The target, an FeS cluster biogenesis domain-containing protein from Bacillales: MQIIFSQAASDRIKPYLEDGEKKLKLLHDTEDCGCVVSGVPALQLINEPSVDDKLAHGESFDYYYEPRHEIYYEPQLKIDFDAKKSSFSLKSDSQIYTLHLRFLTKGSAQ

The starting binder, an antibody Fv with heavy-chain and light-chain variable domains: VH: QITLKESGPTLVKPTQTLTLTCTVSGFSLADDIINWIRQPPGKALEWLGVIYSGGDTDYNAAFMSRLTITKDNSKNQVVLTMNNMDPVDTATYYCARIFPGKGGGVGMYWGQGTLVTVSS VL: DIQMTQSPSSLSASVGDRVTITCKASQDISRYLAWYQQKPGKAPKLLIYDASKRQTGVPDRFSGSGYGTDFTFTISSLQPEDIATYFCQQLYRLPFTFGQGTKLEIK

Here is the predicted structure of the unmutated complex.
Amino acid sequence: MQIIFSQAASDRIKPYLEDGEKKLKLLHDTEDCGCVVSGVPALQLINEPSVDDKLAHGESFDYYYEPRHEIYYEPQLKIDFDAKKSSFSLKSDSQIYTLHLRFLTKGSAQ
Amino acid sequence: QITLKESGPTLVKPTQTLTLTCTVSGFSLADDIINWIRQPPGKALEWLGVIYSGGDTDYNAAFMSRLTITKDNSKNQVVLTMNNMDPVDTATYYCARIFPGKGGGVGMYWGQGTLVTVSS
Amino acid sequence: DIQMTQSPSSLSASVGDRVTITCKASQDISRYLAWYQQKPGKAPKLLIYDASKRQTGVPDRFSGSGYGTDFTFTISSLQPEDIATYFCQQLYRLPFTFGQGTKLEIK
């Protein structure tokens, strides 16, 4: 699974990663983060990866994901940011997963 | 057209090791996720395990001590190895491709299956 | 493990009848439920994914509904070629588990 971040998305995310302490994770099945709807994707800033997290090397950023959640996504994903709506999107070439991809920048319970 | 085909022995003796090969076409095995499932005669389907695009695996805890799934992307092959076969392991064995549906839902496309009989 | 309880285990109906099959999950699986058709001697074929979405090429007489734990599969007008076993699968958490199947026969 590979994620391609647009320039707009990269510019929005980069400031949070510059000190090297935070890492980026694609989150799925967000019940543990207090989300209302199970199985909704989100971007999450994490301090340390868990044993279940796998590092992926993206063109813009490295990011973490759990391999067991790969079944829900196509091999190549695109993340963009709409400045007018202050909202991230998650898409592939063939479908839209969400136009309201959350970016969780504060400490999650997990 | 996407196809999956299971191949290997149809008869195995108790205690022997089963090796099944799933040969795929119409998609890149390096980008996709393959599962193994079996169906004992007259019984429910049982999920055995999965190999992810990057080569990581997960196994059903009931089988994990004797089950290995590997792949060779250049040959478009996924291989199931199951040690210490017993007559209760007699089943039709399937490989299946996961694909994400619209909106992040999921389904499986199945191979034709191969019957494996375990007997003396 | 998430248990899938499917009912009925067998069903006999006439051509043109409405057929309903149910699956119940032992815990919340959201929308991650698929329905399959398996004709005798053939590979399973995906009909419905995401509880309610028809796969490409599947006739619109096949439908699914439900969310959470209770799911329904319907054939609105049974055709002779629909003789098969139908089963559900949850794809929410490992191990992926299946209903025991419903054998559908035509009277």
């Amino acid at each position: 699974m590979q994620i391609i971040f647009s320039q707009a998305a990269s510019d929005r995310i980069k400031p949070y990663l510059e000190d090297g302490e935070k890492k980026l994770k694609l989150l799925h099945d967000t019940e543990d983060c207090g989300c209302v709807v199970s199985g909704v994707p989100a971007l999450q800033l994490i301090n340390e990866p868990s044993v279940d997290d796998k590092l992926a090397h993206g063109e813009s950023f490295d990011y973490y994901y759990e391999p067991r959640h790969e079944i829900y996504y196509e091999p190549q994903l695109k993340i963009d940011f709409d400045a007018k709506k202050s909202s991230f999107s998650l898409k592939s070439d063939s479908q839209i997963y969400t136009l309201h991809l959350r970016f969780l920048t504060k400490g999650s319970a997990q | 057209q996407i196809t999956l085909k299971e191949s290997g022995p149809t008869l195995v003796k108790p205690t022997q090791t089963l090796t099944l090969t799933c040969t795929v076409s119409g998609f890149s095995l390096a980008d996709d996720i393959i599962n193994w499932i079996r169906q004992p005669p007259g019984k429910a389907l049982e999920w055995l395990g999965v190999i992810y695009s990057g080569g990581d695996t997960d196994y059903n805890a009931a089988f994990m001590s004797r089950l290995t799934i590997t792949k060779d992307n250049s040959k478009n092959q996924v291989v199931l190895t199951m040690n210490n076969m017993d007559p209760v392991d007699t089943a039709t064995y399937y490989c299946a491709r996961i694909f994400p549906g619209k909106g992040g839902g999921v389904g499986m496309y199945w191979g034709q299956g191969t019957l494996v009989t375990v007997s003396s | 493990d998430i248990q899938m309880t499917q009912s009925p285990s067998s069903l006999s109906a006439s051509v043109g009848d409405r057929v309903t099959i149910t699956c119940k999950a032992s815990q919340d699986i959201s929308r991650y439920l698929a329905w399959y058709q398996q004709k005798p001697g053939k590979a399973p074929k995906l009909l419905i994914y995401d509880a309610s979405k028809r796969q490409t090429g599947v006739p619109d007489r096949f439908s699914g509904s439900g969310y959470g734990t209770d799911f329904t599969f319907t054939i609105s007008s049974l055709q002779p070629e629909d003789i098969a076993t139908y089963f559900c699968q949850q794809l929410y958490r490992l191990p992926f588990t299946f209903g025991q199947g419903t054998k559908l026969e035509i009277k």

The site centred on a helical stretch of the target containing P67, R68, E70, I71 and Y72, followed by a loop from Y73 to P75. Nearby strands contributed H28, K54, Q95 and Y97. The heavy-chain CDR loops covered the helix and loop, while light-chain residues gathered mainly around target I71 and Y72. Numbering is sequential along each chain, with no antibody scheme applied.

All structures and binding outcomes here were computed, not measured. Each mutant was made from the best design so far, called the template, and compared with it.

## Mutant 1: heavy-chain P100K

The CDR-H3 substitution P100K was predicted to boost binding. Proline had rested against target Y72, Y73 and E74. Lysine lay along I71 and Y73 and hydrogen-bonded to the backbone of E70 and Y73, while light-chain Y32 gained a hydrogen bond to target H28. The end of a helix often exposes backbone carbonyls, which probably suited the positively charged amine. This mutant became the template.

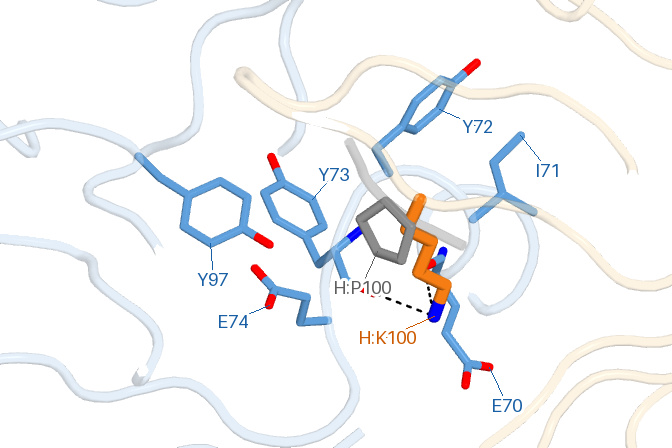
Heavy-chain P100K near target E70, I71 and Y73, with the old side chain in gray, the new one in orange and target residues in blue. Throughout, dashed lines are the polar contacts of just the one model drawn; some don't hold up in repeat predictions, and the text doesn't count them.

## Mutant 2: heavy-chain I33V/G104V, light-chain Y32N

Combining heavy-chain I33V/G104V with light-chain Y32N ranked far worse. In the template, heavy-chain I33 sat against target E70 and I71, heavy-chain G104 grazed the surface, and light-chain Y32 engaged target H28 and Y72. The mutant could not be placed reliably on the target, so the loss could not be traced to any one substitution.

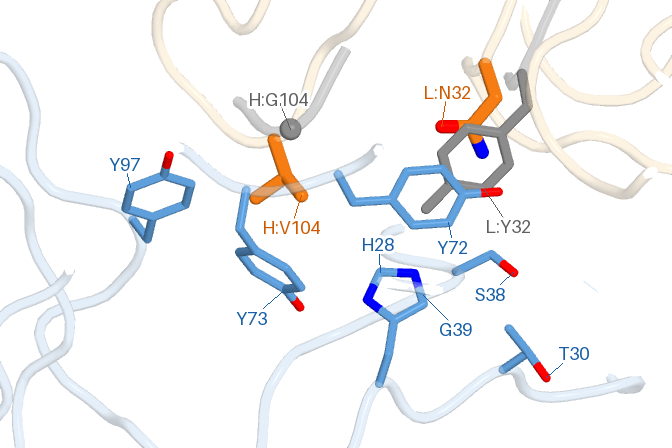
Heavy-chain G104V and light-chain Y32N near target H28, Y72, Y73 and Y97.

## Mutant 3: heavy-chain D56I/I98F/K102L

Predicted binding diminished sharply with D56I/I98F/K102L. D56 in CDR-H2 had formed a salt bridge with target K54. In CDR-H3, I98 had contacted target I71, and K102 had only brushed Q95. Losing the charge pair or crowding I71 might have hurt, but no trustworthy complex emerged to support either idea.

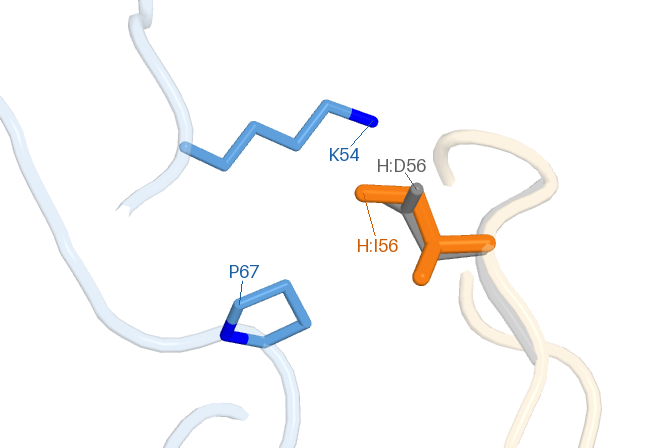
Heavy-chain D56I, overlaid on the template's pose, beside target K54 and P67.

## Mutant 4: light-chain S52T

S52T in CDR-L2 left the ranking essentially unchanged. Neither serine nor threonine made lasting contact with the target, so the extra methyl group presumably had nothing to act on. The template kept serine.

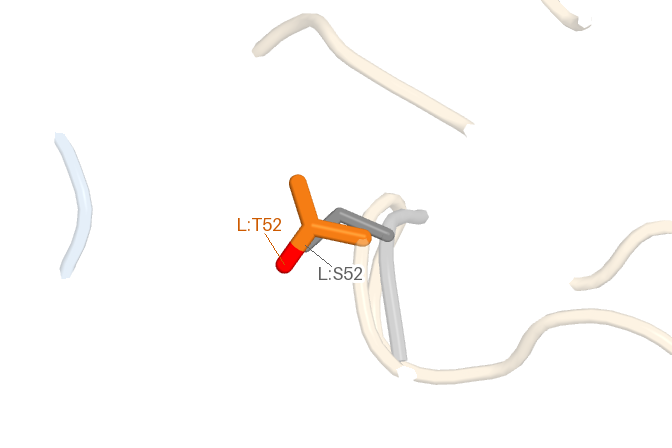
Light-chain S52T, with no target residue near enough to show.

## Mutant 5: heavy-chain S53N

With S53N in CDR-H2, the design ranked worse. The serine had hydrogen-bonded to target E70, whereas asparagine merely leaned against it. An amide can donate hydrogen bonds, but its reach and geometry differ from a hydroxyl's, and covering the glutamate without bonding to it may have been costly.

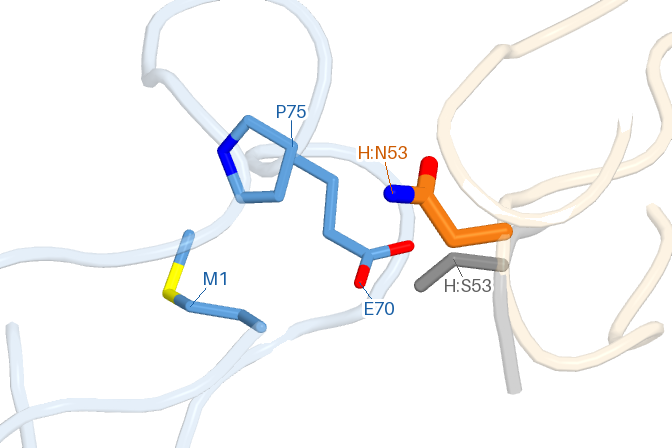
Heavy-chain S53N with target M1, E70 and P75.

## Mutant 6: heavy-chain I33N

I33N in CDR-H1 was predicted to diminish binding greatly. Isoleucine had fitted against target E70 and I71, which asparagine hardly reached. Heavy-chain V106 also lost contact with I71, and light-chain Y32 lost its bond to target H28. A new hydrogen bond from the heavy-chain G54 backbone to target K54 did not compensate. This face of the helix apparently needed a nonpolar partner.

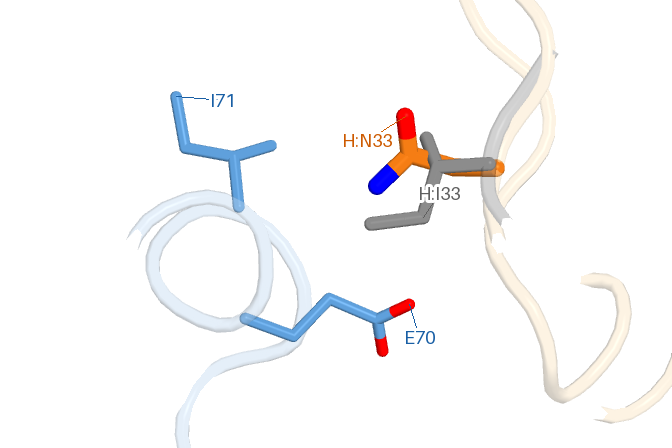
Heavy-chain I33N beside target E70 and I71.

## Mutant 7: heavy-chain G104L

G104L in CDR-H3 ranked better. Glycine had only skimmed target Y72, Q95 and Y97, but leucine settled against H28, Y73 and Y97. Covering those aromatic rings with a hydrophobic side chain probably drove the gain.

Elsewhere, light-chain Y92 added a backbone hydrogen bond to target T30 and light-chain R93 packed against target E31, although heavy-chain G101 lost its bond to target Q95. L104 joined K100 in the template.

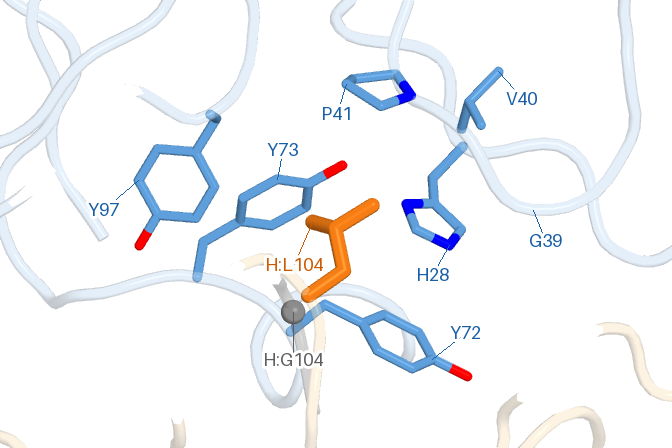
Heavy-chain G104L among target H28, Y72, Y73 and Y97.

## Mutant 8: heavy-chain I33P/Y52R/L104P

The I33P/Y52R/L104P mutant, altered in every heavy-chain CDR, ranked far worse and gave no dependable binding geometry. It replaced side chains that had covered the target helix and the aromatic patch around Y97. Proline restricts the backbone, and an arginine at position 52 could repel target R68, but the individual effects remained unresolved.

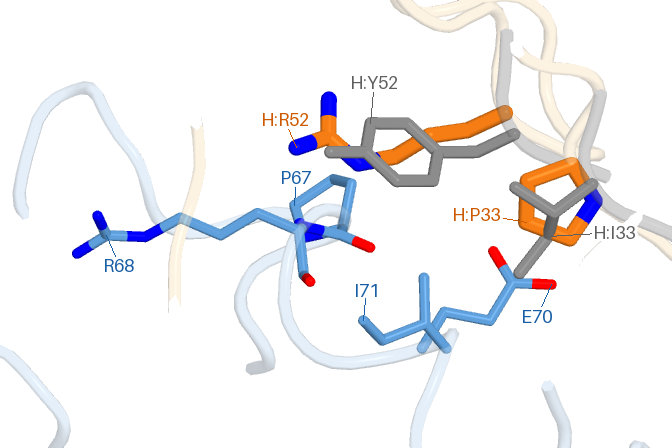
Heavy-chain I33P/Y52R, overlaid on the template's pose, near target P67, R68, E70 and I71.

## Mutant 9: heavy-chain S53T/G54A, light-chain Y92G

Together, heavy-chain S53T/G54A and light-chain Y92G were predicted to boost binding. In CDR-H2, T53 kept the hydrogen bond to target E70, packed against it and also bonded to the backbone of target M1. A54 lay at the fringe of target K54 and Y65. In CDR-L3, G92 gave up target T30 but preserved the backbone hydrogen bond to Y72, which required no side chain.

Heavy-chain G101 regained its bond to target Q95. Meanwhile, packing was lost between heavy-chain L104 and target H28, light-chain Y32 and target G39, and light-chain R93 and target E31. These mixed changes did not single out a cause, and all three substitutions entered the template.

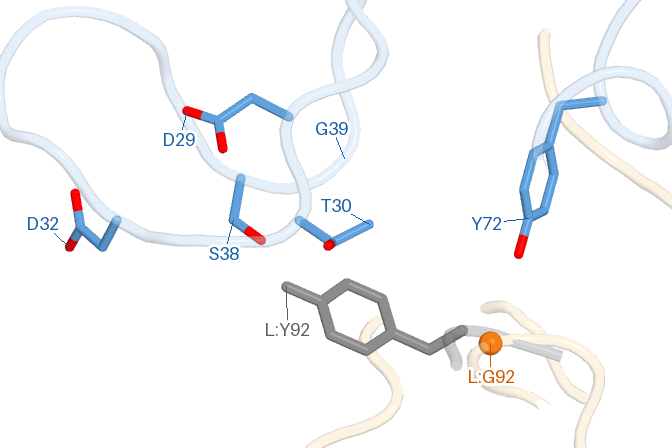
Light-chain Y92G near target T30, S38, G39 and Y72.

## Mutant 10: heavy-chain I33R/G101N/L104R

A large drop in predicted binding followed I33R/G101N/L104R. Charged arginines replaced the hydrophobic residues facing target I71, Y73 and Y97, and asparagine replaced a glycine whose backbone bonded to target Q95. Burying charge or reshaping CDR-H3 could have been responsible, though the modelled complex was too uncertain to tell.

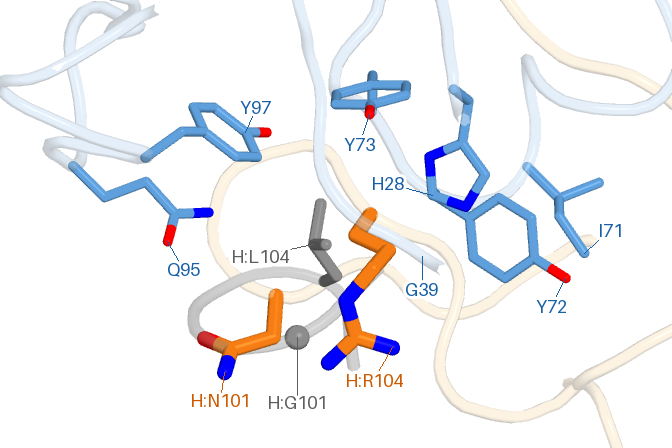
Heavy-chain G101N/L104R, overlaid on the template's pose, near target Y73, Q95 and Y97.

## Mutant 11: heavy-chain K100M

On its own, K100M ranked far worse. Methionine still lay against target I71 and Y73 and also touched E74, but the hydrogen bonds to the E70 and Y73 backbone disappeared. Because methionine is similarly long and flexible yet lacks the amine, the comparison suggested that lysine's value came largely from its charged, hydrogen-bonding tip.

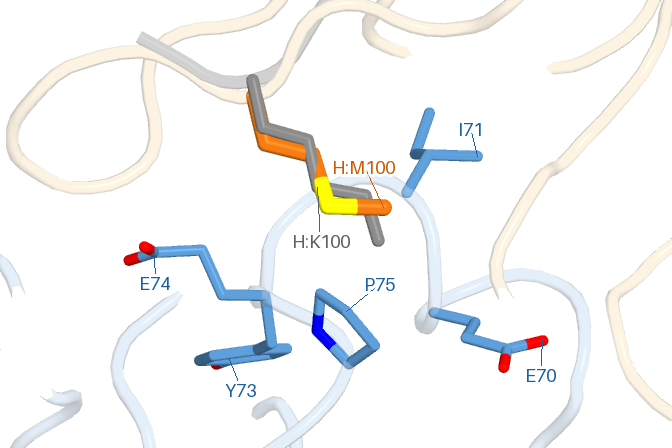
Heavy-chain K100M with target E70, I71, Y73 and E74.

## Mutant 12: heavy-chain T53S

Restoring serine through T53S made little difference to predicted binding. Serine lost the bond to target M1 but held E70 through both its side chain and its backbone. Threonine stayed in the template, although the result implied that mutant 9 owed more to heavy-chain G54A, light-chain Y92G or both.

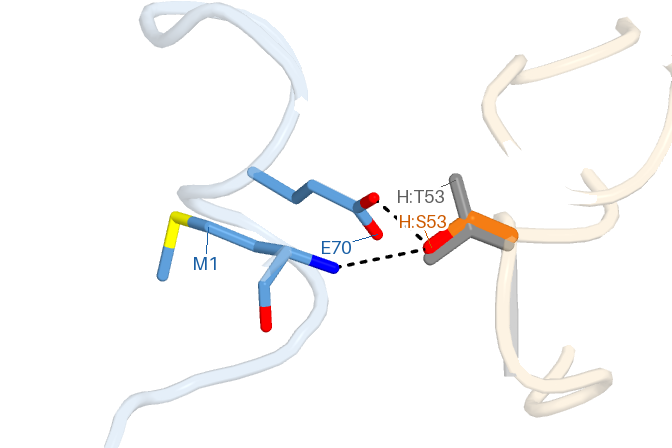
Heavy-chain T53S beside target M1 and E70.

## Mutant 13: heavy-chain D31I

D31I in CDR-H1 ranked about level with the template and was not retained. Both side chains rested on target P75, and heavy-chain T53 gained a backbone hydrogen bond to target E70. The contact with proline seemed indifferent to whether its partner was acidic or hydrophobic.

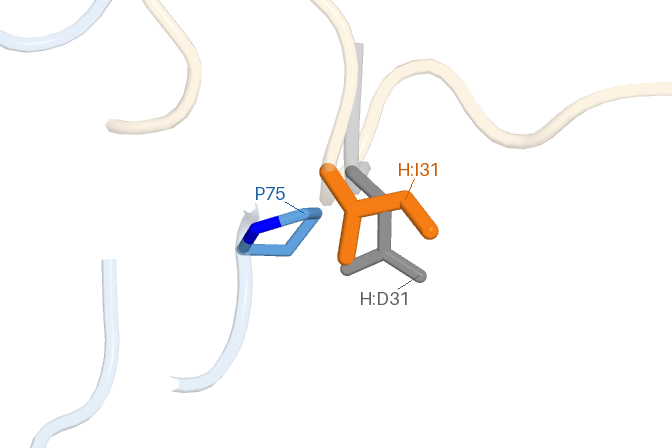
Heavy-chain D31I next to target P75.

## Mutant 14: heavy-chain Y52H

The CDR-H2 substitution Y52H was predicted to diminish binding. Tyrosine had spanned target P67, R68 and E70, while histidine contacted only P67, adding a hydrogen bond to its backbone. New packing of heavy-chain A54 on target K54 and light-chain S30 on target S38 did not make up the difference. Tyrosine's fit across the helix was probably worth more than the added bond.

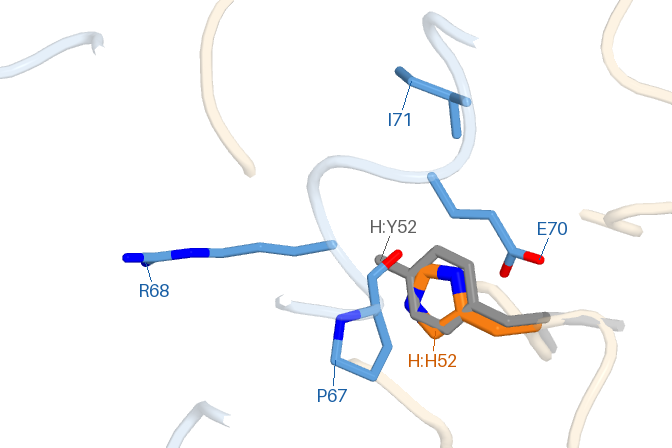
Heavy-chain Y52H with target P67, R68, E70 and I71.

## Mutant 15: heavy-chain Y52W/T53H/D58Y

Y52W/T53H/D58Y, all within CDR-H2, ranked much worse. Tryptophan kept target P67 and R68 but contacted I71 in place of E70. H53 retained a hydrogen bond to E70 and lost the one to M1. D58 had been at the edge of target R68, whereas Y58 found no stable partner. Heavy-chain D31 also lost target P75. The larger rings may have fitted poorly together, but their contributions could not be separated here.

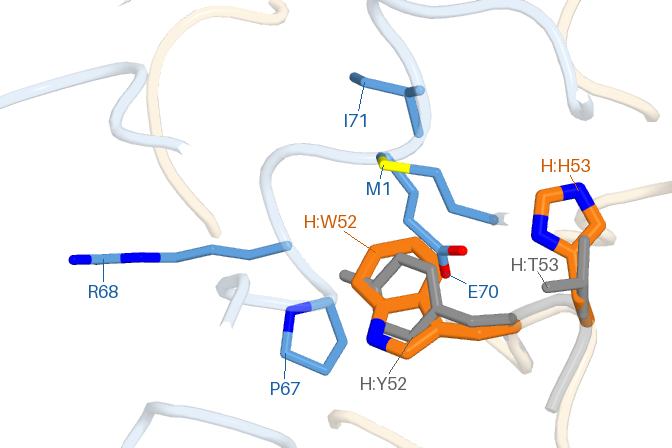
Heavy-chain Y52W/T53H near target M1, P67, R68, E70 and I71.

## Mutant 16: heavy-chain T53H

T53H alone ranked worse, though less severely than the preceding combination. Histidine hydrogen-bonded to target E70 and packed against E70 and P75, but lost the bond to M1. Serine had lost that bond too without penalty, so the contacts did not readily explain the decline.

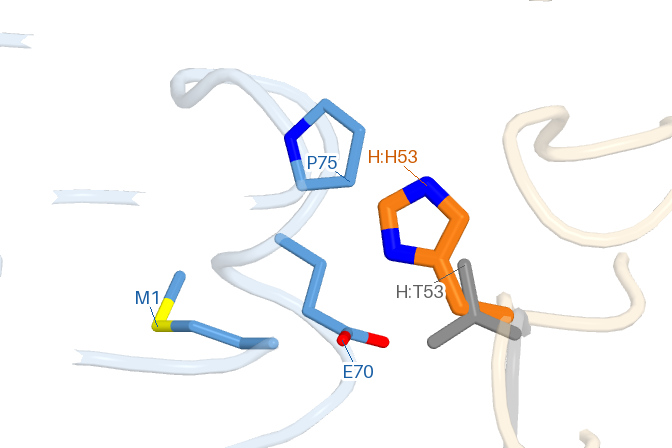
Heavy-chain T53H beside target M1, E70 and P75.

## Mutant 17: heavy-chain V106S

Predicted binding diminished with V106S in CDR-H3. Valine had nestled against target I71 and Y72, while serine made only glancing contact with I71. Heavy-chain T53 gained a backbone bond to target E70 and heavy-chain K100 reached target E74, but the loss of hydrophobic cover apparently outweighed both.

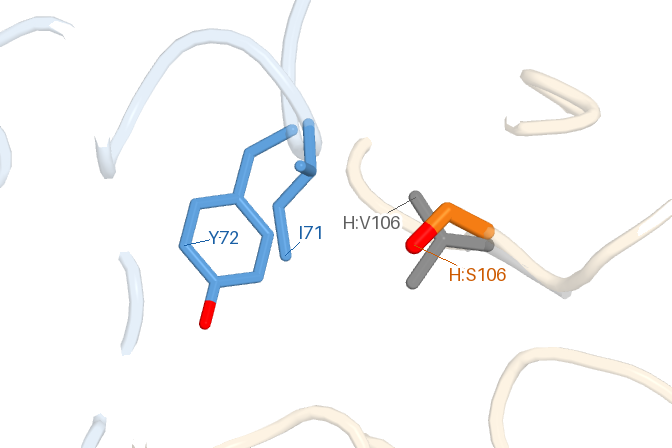
Heavy-chain V106S with target I71 and Y72.

## Mutant 18: heavy-chain T53Y

T53Y left predicted binding about the same. Tyrosine stretched across target E70, E74 and P75, bonding to E70 through its backbone and to the Y73 backbone through its hydroxyl. Heavy-chain K100 also gained a bond to the target I71 backbone. These additions may have been offset by losing the M1 bond and the contact between heavy-chain V106 and I71. The template kept threonine.

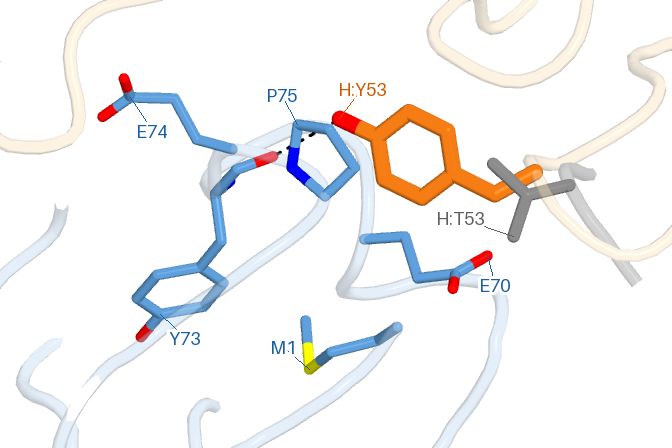
Heavy-chain T53Y among target M1, E70, Y73, E74 and P75.

## The final design

The best design was mutant 9, which carried heavy-chain S53T/G54A/P100K/G104L and light-chain Y92G. It ranked far better than the starting antibody, and its interface was predicted with confidence.

Its sequence: VH: QITLKESGPTLVKPTQTLTLTCTVSGFSLADDIINWIRQPPGKALEWLGVIYTAGDTDYNAAFMSRLTITKDNSKNQVVLTMNNMDPVDTATYYCARIFKGKGLGVGMYWGQGTLVTVSS VL: DIQMTQSPSSLSASVGDRVTITCKASQDISRYLAWYQQKPGKAPKLLIYDASKRQTGVPDRFSGSGYGTDFTFTISSLQPEDIATYFCQQLGRLPFTFGQGTKLEIK

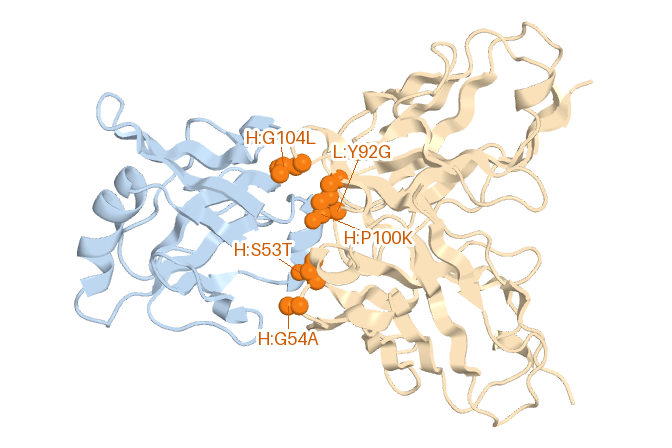
The final complex, with the target in pale blue, the binder in pale orange and side chains that differ from the start as orange spheres.

## What this target wants from a binder

The predictions favored a hydrophobic surround for target I71 and Y72, supplied by heavy-chain I33, I98 and V106 with light-chain Y32 and F96. They also favored lysine at heavy-chain 100 to bond to the backbone at the helix end, leucine at 104 to cover target Y73 and Y97, and tyrosine at 52 to span P67, R68 and E70.

The best model also held a salt bridge from heavy-chain D56 to target K54, plus backbone hydrogen bonds from heavy-chain G101 and G103 to target Q95 and from light-chain L91 and G92 to target Y72. None of these was tested in isolation. Heavy-chain 53 accepted serine, threonine or tyrosine beside target E70, while heavy-chain 31 and light-chain 52 each tolerated the substitution tried.

The predictions argued against small polar residues at heavy-chain 33 or 106, removing the amine at 100, histidine at 52, and asparagine or histidine at 53. Combinations that replaced several core contact residues at once consistently ranked far worse.